Student: What surface does this nanobody cover on its target, a nucleoside 2-deoxyribosyltransferase from Alphaproteobacteria?

Target: MSRPSIYLAGPEVFLADTVGFFAKKQALCRQFGFEPLAPLDAEHRDGEQPLSRRIYLRNVELARAADLVIANLSPFRGPSADVGTVWEVGFALALGKPVFGYSNDPRSYPERVAAHVHGQPLTRTDGRLFGADKLAVEDFGLADNLMIAECLMETGGMVLAEGNRPQPLDALDLFRVCLHRASERFSGSVLNP

Starting nanobody: QVQLVESGGGLVQAGGSLRLSCAASGSISSIYEAGWYRQAPGKERELVAAITDGGRTNYADSVKGRFTISRDNAKNTVYLQMNSLKPEDTAVYYCNFSELKLRGGYLYVKSYWGKGTPVTVSS

Folding the sequences together gives this model.
Amino acid sequence: MSRPSIYLAGPEVFLADTVGFFAKKQALCRQFGFEPLAPLDAEHRDGEQPLSRRIYLRNVELARAADLVIANLSPFRGPSADVGTVWEVGFALALGKPVFGYSNDPRSYPERVAAHVHGQPLTRTDGRLFGADKLAVEDFGLADNLMIAECLMETGGMVLAEGNRPQPLDALDLFRVCLHRASERFSGSVLNP
Amino acid sequence: QVQLVESGGGLVQAGGSLRLSCAASGSISSIYEAGWYRQAPGKERELVAAITDGGRTNYADSVKGRFTISRDNAKNTVYLQMNSLKPEDTAVYYCNFSELKLRGGYLYVKSYWGKGTPVTVSS
């Protein structure tokens, strides 16, 4: 019986030591009984296409092949999750795949915008929050844009650390929680209709 | 207020054994996972071993076959049996207990950490 496969979505492809980091994620996946599909550099089989196109096609291929997705939805270069990762989450959900999300930043979206964009508190006017850029900031008690937060509640959910202390982008404690949750779902398949 | 109390650390010669224990001193309604981490000087804290409420265990590759994690749910205690110790195992060992709480549609991990117990393995 083949092991269920996980597509490892997230901005960690931008780390200086991408290979070393993904070796850690992959080892954790195998410890939990999963086969990892990591978004590492593609083989140059189609050397005529631009590199960006080859990476896109490979990541789509891996996400389509996976039985589930675990996504690092930590803030990346701003208050929100990496846009490439968010796209991959939406793609996987449209294919009916389970998606388990986590963020190493437990702060609410208004707190993230205040910290990442303005370096100062938001202003409340007539029950709405505004940034220093005079644009409204959504305030639904969610950690990110409502489309990101709400879509995960339909499937594997979103895991955060309690408190208000961000952890590094590459912290793996919450990734391990996602693996535990995925393993319970896949090993106990007869328990939930 | 929950406090984790670690014991069993110390100085031991290479090839020796130690047994670490960690007990919760307060009431935790449920523990999703308990584990041991270690941090050597100049290095990042790393997972050594973990055990879930269902008994699933996970070990770092560097300790697999030498270390055994177990838990006593009646005592809210987790143990780490460390055999065939090597100088590379020298570190401060921290126990961790985690709860998983659903709140506002999100799953929150509340972690409790011990203060750490030093283990020194001499050659």
């Amino acid at each position: 019986m083949s092991r269920p496969s996980i597509y490892l979505a997230g901005p960690e492809v931008f780390l200086a030591d991408t290979v070393g980091f993904f070796a850690k994620k992959q080892a954790l996946c195998r410890q939990f009984g999963f086969e990892p599909l990591a978004p590492l550099d593609a083989e140059h089989r189609d050397g005529e296409q631009p590199l960006s196109r080859r990476i896109y096609l490979r990541n789509v291929e891996l996400a389509r092949a996976a039985d589930l997705v675990i996504a690092n939805l930590s803030p990346f270069r701003g208050p929100s999750a990496d846009v490439g990762t968010v796209w991959e989450v939406g793609f996987a959900l449209a294919l009916g795949k389970p998606v388990f999300g986590y963020s190493n930043d437990p702060r609410s979206y208004p707190e993230r915008v205040a910290a990442h964009v303005h370096g100062q508190p938001l202003t409340r006017t007539d029950g709405r929050l505004f940034g220093a850029d005079k644009l409204a900031v959504e305030d639904f008690g969610l950690a990110d844009n409502l489309m990101i937060a709400e879509c995960l509640m339909e499937t594997g959910g979103m895991v955060l650390a309690e408190g208000n202390r961000p952890q590094p982008l590459d912290a793996l404690d919450l990734f391990r929680v996602c693996l535990h949750r995925a393993s319970e779902r896949f090993s106990g398949s007869v328990l939930n209709p | 207020q929950v406090q984790l109390v670690e014991s069993g650390g110390g100085l031991v010669q290479a090839g020796g054994s130690l047994r670490l224990s960690c007990a919760a001193s307060g009431s935790i309604s449920s523990i999703y996972e308990a584990g041991w981490y270690r941090q050597a000087p100049g290095k990042e804290r790393e997972l050594v071993a973990a055990i879930t409420d269902g008994g699933r265990t996970n070990y770092a590759d560097s300790v697999k076959g030498r270390f055994t994690i177990s838990r006593d749910n009646a005592k809210n205690t987790v143990y780490l049996q460390m055999n065939s110790l090597k100088p590379e195992d020298t570190a401060v060992y921290y126990c961790n207990f985690s709860e998983l709480k659903l709140r506002g549609g999100y799953l929150y991990v509340k972690s409790y950490w011990g203060k750490g117990t030093p283990v020194t393995v001499s050659s």

Tutor: It covers a helix carrying Arg176, His180 and Arg181, nearby Phe32, and an exposed strand around Leu160, which CDR3 joins through backbone hydrogen bonds. Numbering is sequential along each chain, not by an antibody scheme. All structures and binding outcomes here are computed, not measured.

Student: What do Tyr32Ala in CDR1 and Val109Ala in CDR3 do? Tyr32 touches the target's His180, and Val109 its Leu174 and Val177.

Tutor: They give a better predicted binder, which becomes the reference for comparison. Those side-chain contacts vanish and the pose shifts, while Ala109 keeps its backbone bonds to Leu160 and Glu162. Smaller side chains may allow closer seating.

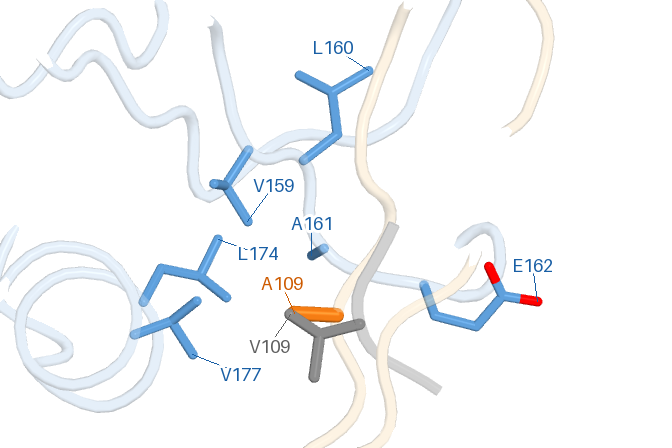
Val109Ala near the target's Leu174 and Val177, with old side chains gray, new ones orange and target residues blue. Throughout, dashed lines are the polar contacts of just the one model drawn; the text follows the consensus of the predictions, so the two can differ.

Student: And Asn58Thr in CDR2? Asn58 touches the target's Phe32 and hydrogen-bonds to Ser183.

Tutor: It is predicted to be harmless, but no gain, so the reference stands. Threonine keeps only the Phe32 contact, suggesting the hydrogen bond is dispensable.

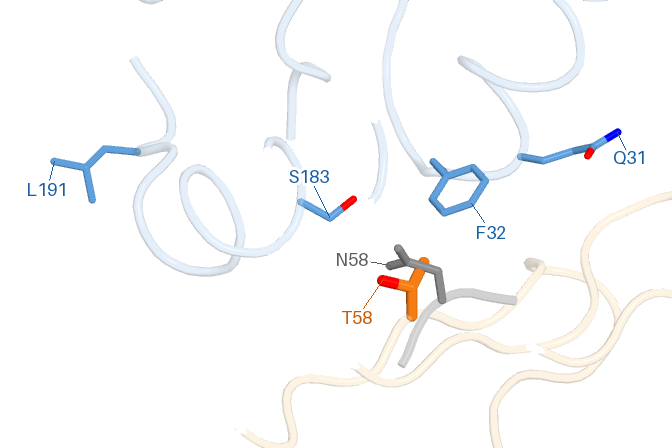
Asn58Thr near the target's Phe32 and Ser183.

Student: What about Arg56Gly with Leu107Glu? Arg56 meets the target's Ser187 and Leu191; Leu107, in CDR3, meets Val159 and Arg181.

Tutor: Predicted binding holds level, and neither is kept. Gly56 loses contact, while Glu107 keeps the backbone pairing and forms a salt bridge with Arg181, perhaps offsetting lost packing.

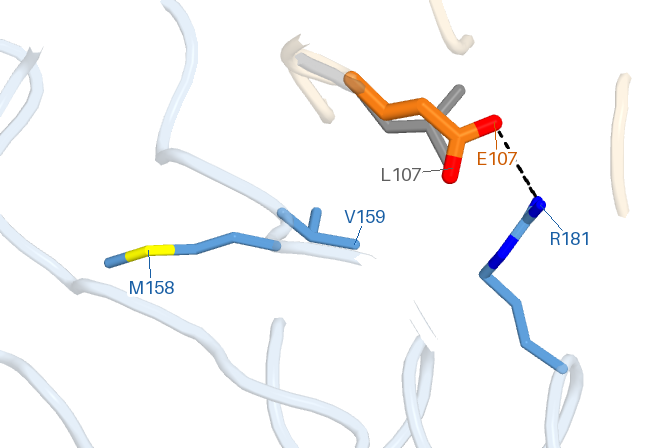
Leu107Glu near the target's Val159 and Arg181.

Student: Glu33 in CDR1 rests against the target's His180. How does Glu33Asp fare?

Tutor: This mutation is predicted to be helpful and joins the reference. The shorter acid touches the same histidine, so the contacts don't explain the gain.

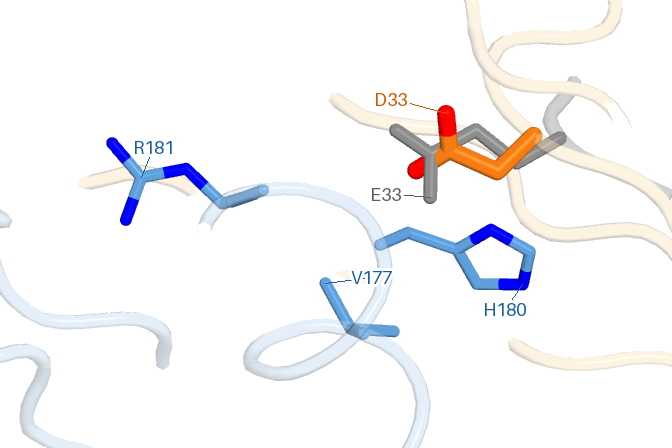
Glu33Asp beside the target's His180.

Student: Next come Ala50Ile, Ile51Leu and Tyr108Trp. Ala50 touches the target's Phe32, Ile51 grazes His180, and Tyr108 covers Leu160 and Glu162.

Tutor: This is a much poorer predicted binder, and is dropped. Ile50 adds His180, Leu51 has no lasting contact, and Trp108 adds Ala161. Crowding is possible, but no mutation can be singled out.

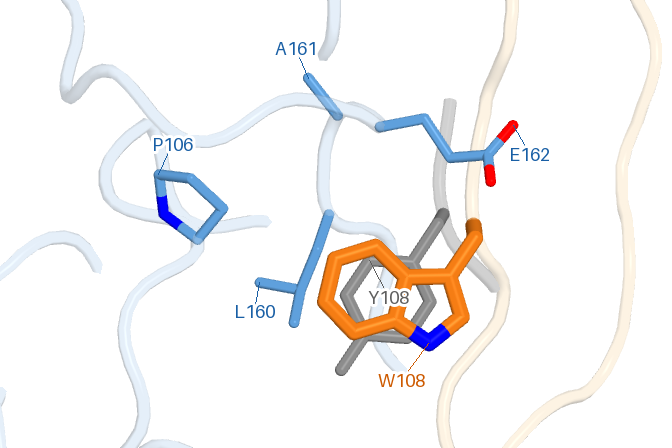
Tyr108Trp near the target's Leu160, Ala161 and Glu162.

Student: How about Leu107Tyr, Tyr108Arg and Lys110Arg? The old residues line the target's strand, from Val159 to Glu162.

Tutor: Together they are predicted to be helpful and are carried forward. Tyr107 adds contacts with Gly157 and Met158 and hydrogen-bonds to Arg181; Arg108 touches Leu160, and Arg110 touches Glu162. Tyrosine's broad ring and hydroxyl may contribute, though the credit is shared.

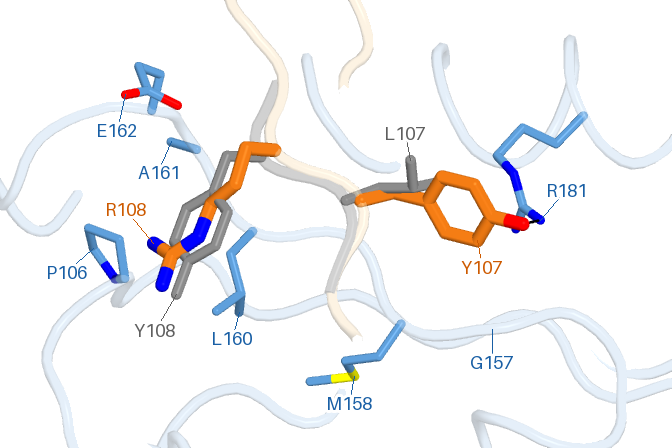
Leu107Tyr and Tyr108Arg near the target's Met158, Leu160 and Arg181.

Student: What of Ala32Tyr, Thr57Ala and Ser111Leu? Only Ser111 has a steady contact, with the target's Asp173.

Tutor: The result is a better predicted binder and the new reference. Tyr32 meets Arg181 and hydrogen-bonds to Glu184, Ala57 stays clear, and Leu111 adds a backbone bond to Asn164. The binder's Asp33 also gains a salt bridge with Arg176, so several changes could contribute.

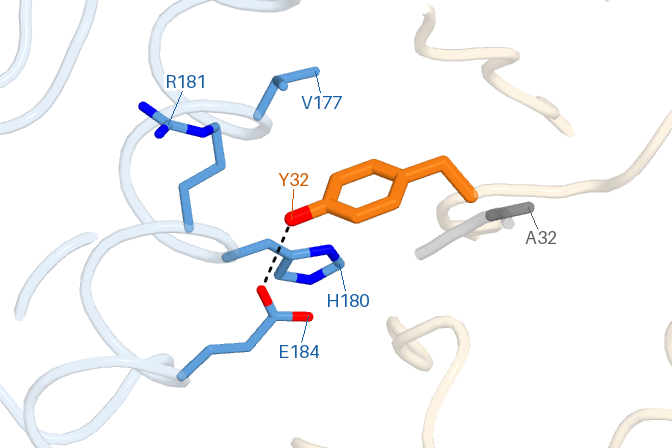
Ala32Tyr near the target's Arg181 and Glu184.

Student: Gly35 only brushes the target's Arg176. What does Gly35Ala do?

Tutor: It is predicted to be neutral, and glycine stays. The added methyl hardly reaches Arg176, probably too little to matter.

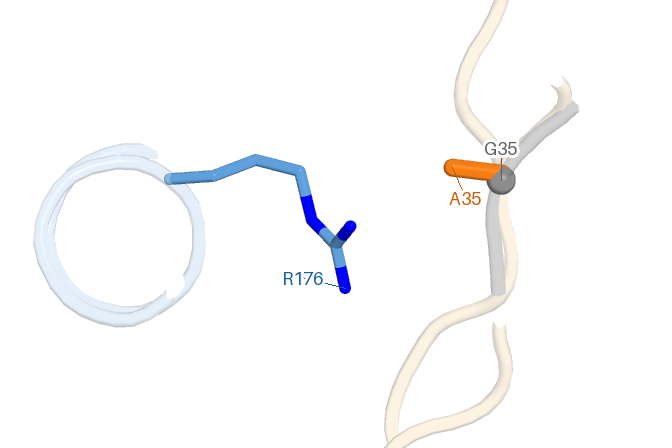
Gly35Ala near the target's Arg176.

Student: And Ala109His, where alanine bonds to the target's strand through its backbone?

Tutor: That is predicted to be harmful, so alanine remains. Histidine keeps those bonds and reaches Leu174 and Val177, but the binder's Asp33 loses its salt bridge. As valine's earlier replacement hinted, bulk here may disturb the fit.

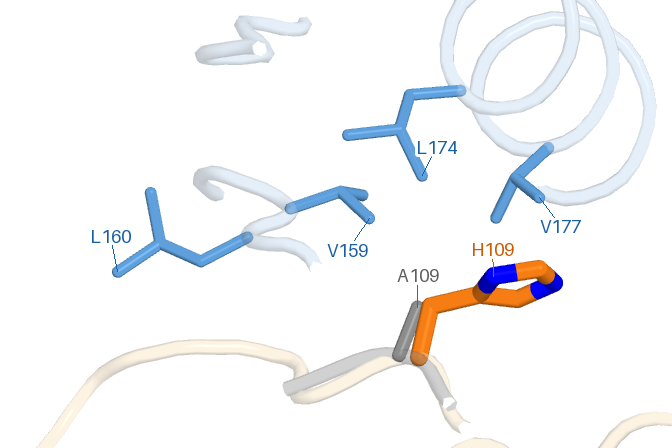
Ala109His near the target's Leu174 and Val177.

Student: What about Asn58Phe with Tyr107Val? Asn58 now hydrogen-bonds to the target's Gln31, while Tyr107 spans the strand and Arg181.

Tutor: The pair is predicted to be very harmful and is discarded. Phe58 touches Gln31 and Phe32 without that bond, and Val107 retains only its backbone link to Leu160. Either loss could matter.

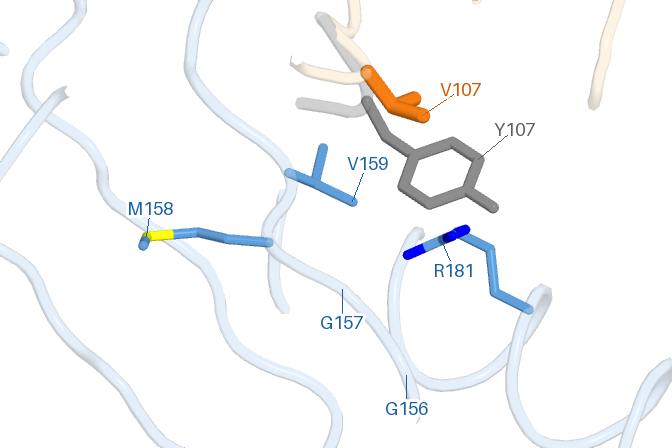
Tyr107Val near the target's Met158, Val159 and Arg181.

Student: Leu111 touches the target's Asp173 and bonds to Asn164. What happens with Leu111Ile?

Tutor: Predicted binding barely moves, and leucine stays. Isoleucine keeps Asp173 and trades the bond for contact with Leu174, so either hydrophobic shape seems acceptable.

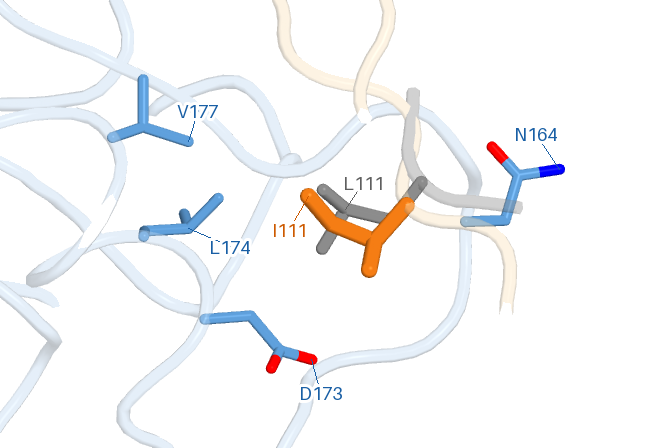
Leu111Ile near the target's Asn164, Asp173 and Leu174.

Student: And Tyr32Phe, removing the hydroxyl that bonds to the target's Glu184?

Tutor: It is predicted to be harmless, though not adopted. The ring loses steady contact, but the binder's Thr52 now bonds to Glu184, possibly compensating.

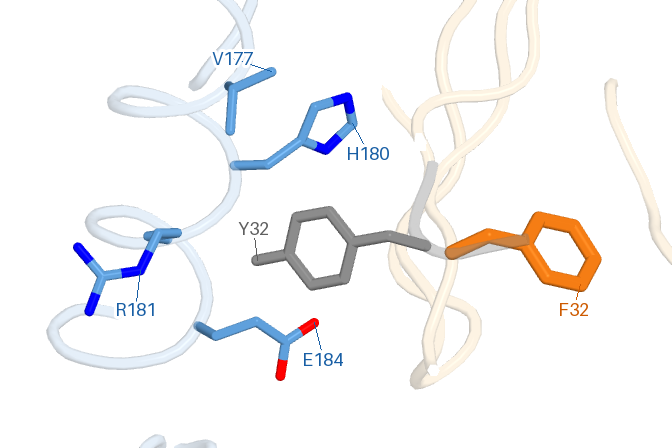
Tyr32Phe near the target's Arg181 and Glu184.

Student: What does Asn58Trp do, where asparagine meets the target's Gln31 and Phe32?

Tutor: It makes a far poorer predicted binder, so asparagine stays. Tryptophan extends to Gly33 and loses the Gln31 bond. Since threonine was tolerated earlier, bulk is the likelier problem.

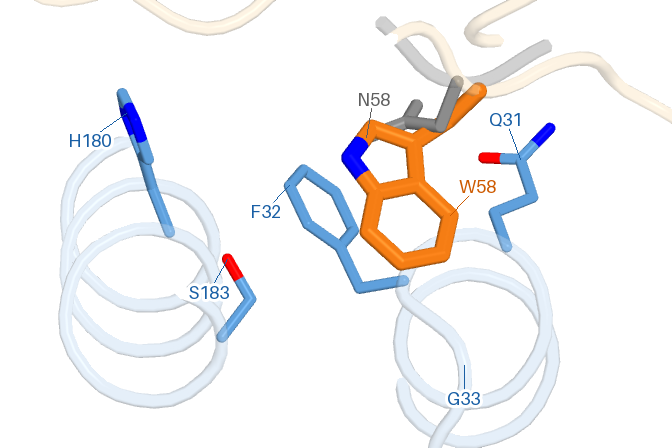
Asn58Trp near the target's Gln31, Phe32 and Gly33.

Student: Now take Tyr107Leu, Arg110Lys and Leu111Glu. Tyr107 bonds to the target's Arg181, Arg110 forms a salt bridge with Glu162, and Leu111 touches Asp173.

Tutor: These are predicted to be strongly harmful, and none is kept. That hydrogen bond and salt bridge disappear. Glu111 pairs with Arg176 but sits near negative Asp173, and the binder's Asp33 loses Arg176. Repulsion and lost contacts may both count.

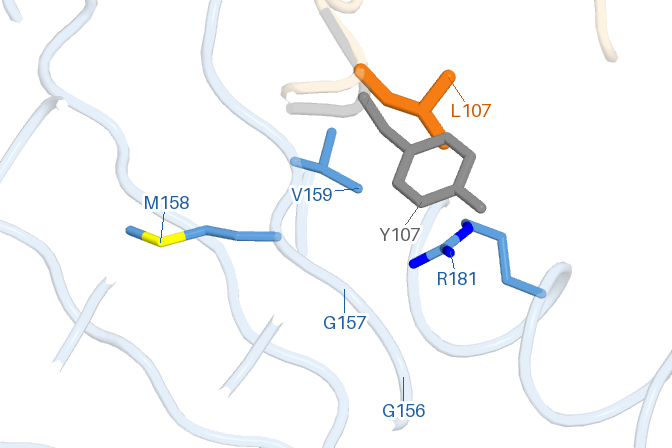
Tyr107Leu near the target's Gly157, Met158 and Arg181.

Student: What about Asp33Asn, Asn58His and Arg110Ala? The old residues bond to the target's Arg176, Gln31 and Glu162, respectively.

Tutor: The set is predicted to be harmless, leaving the reference unchanged. Both salt bridges go, while His58 bonds to Ser183 and the framework gains contacts. Those bridges appear replaceable.

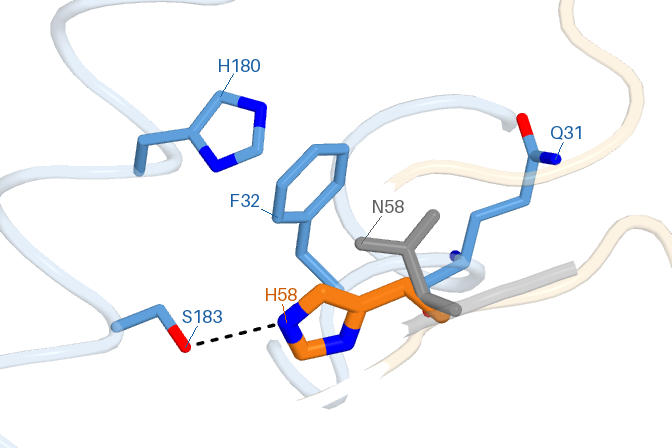
Asn58His near the target's Gln31, Phe32 and Ser183.

Student: And Gly104Met with Tyr106Phe? Gly104 skims the target's Met153; Tyr106 nestles among Leu142, Ala143, Met153, Met158 and Leu160, bonding to Ala143's backbone.

Tutor: This poorer predicted binder is set aside. Met104 finds no steady partner and Phe106 keeps only Leu160. The hydroxyl may anchor the ring, though losing glycine could also reshape the loop.

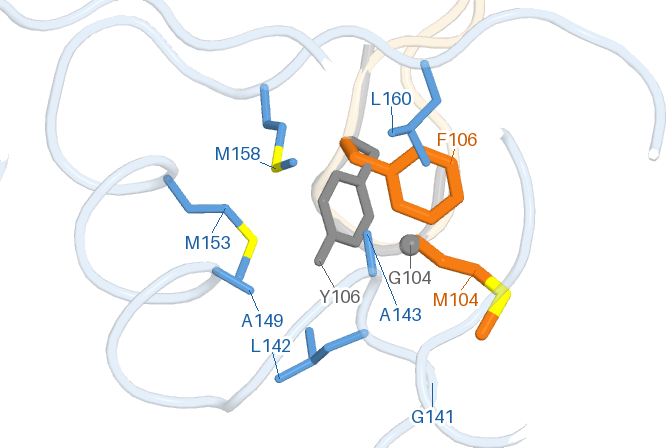
Tyr106Phe and Gly104Met near the target's Ala143, Met153 and Leu160.

Student: Ser98 in CDR3 hardly reaches the target's Arg176. How does Ser98Ile fare?

Tutor: It is predicted to be helpful and enters the reference. Isoleucine meets Val177, plausibly burying hydrophobic surface, and the binder's Arg108 gains a bond to Ala161's backbone.

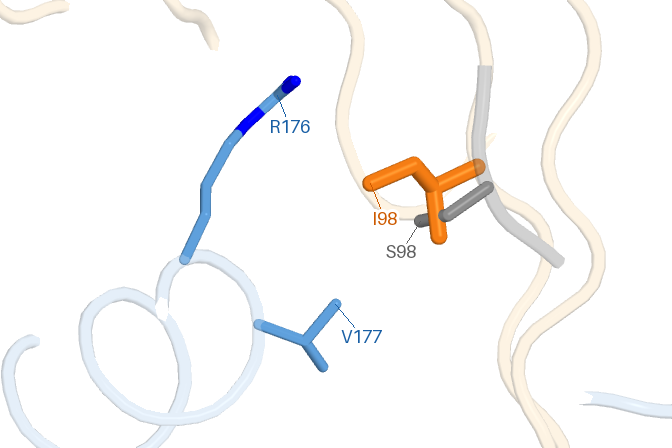
Ser98Ile near the target's Arg176 and Val177.

Student: What about Arg103Lys, Arg108Tyr and Leu111Glu? Arg103 forms a salt bridge with the target's Glu162, Arg108 bonds to Ala161, and Leu111 touches Asp173.

Tutor: They yield a much poorer predicted binder and are dropped. Lys103 loses contact, Tyr108 loses the bond, and Glu111 again approaches Asp173. Less favorable charge near these target acids is a plausible cause.

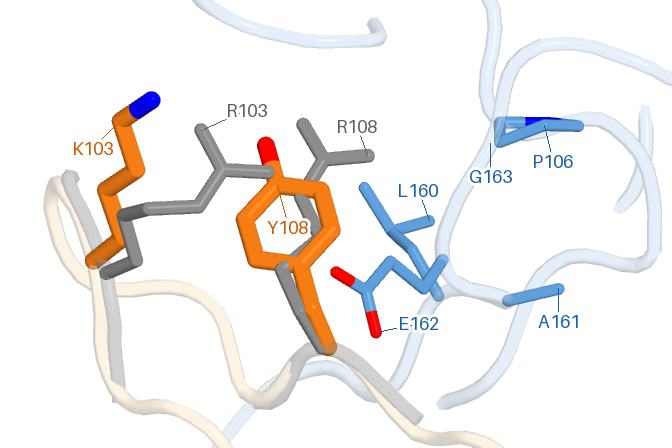
Arg108Tyr and Arg103Lys near the target's Ala161 and Glu162.

Student: Which design is best overall?

Tutor: The reference from the Ser98Ile step, a far better predicted binder than the start. It carries Glu33Asp, Thr57Ala, Ser98Ile, Leu107Tyr, Tyr108Arg, Val109Ala, Lys110Arg and Ser111Leu.

Final nanobody: QVQLVESGGGLVQAGGSLRLSCAASGSISSIYDAGWYRQAPGKERELVAAITDGGRANYADSVKGRFTISRDNAKNTVYLQMNSLKPEDTAVYYCNFIELKLRGGYYRARLYWGKGTPVTVSS

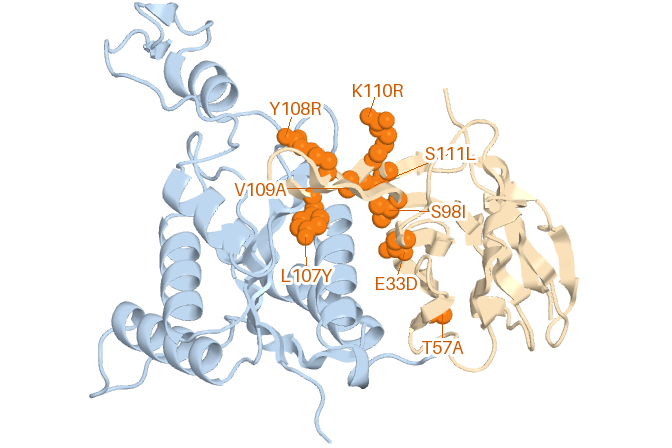
The final complex, with the target pale blue, the binder pale orange and side chains that differ from the start as orange spheres.

Student: So what does this target want?

Tutor: The predictions favor a CDR3 whose backbone pairs with the target's strand at binder positions 107 and 109. They favor tyrosine at 106 in the hydrophobic patch, tyrosine at 107 against Arg181, a small residue at 109, and hydrophobic ones at 98 and 111. Arginines at 103 and 108 suit the Glu162 region, though evidence for these, the tyrosines and Ala109 comes largely from combined mutations. Aspartate beats glutamate at 33, beside His180, and a modest polar residue suits 58, beside the target's Phe32.

They disfavor tryptophan at 58 and histidine at 109, and probably phenylalanine at 58 and an acid at 111. Extra contacts from a larger side chain do not by themselves improve predicted binding.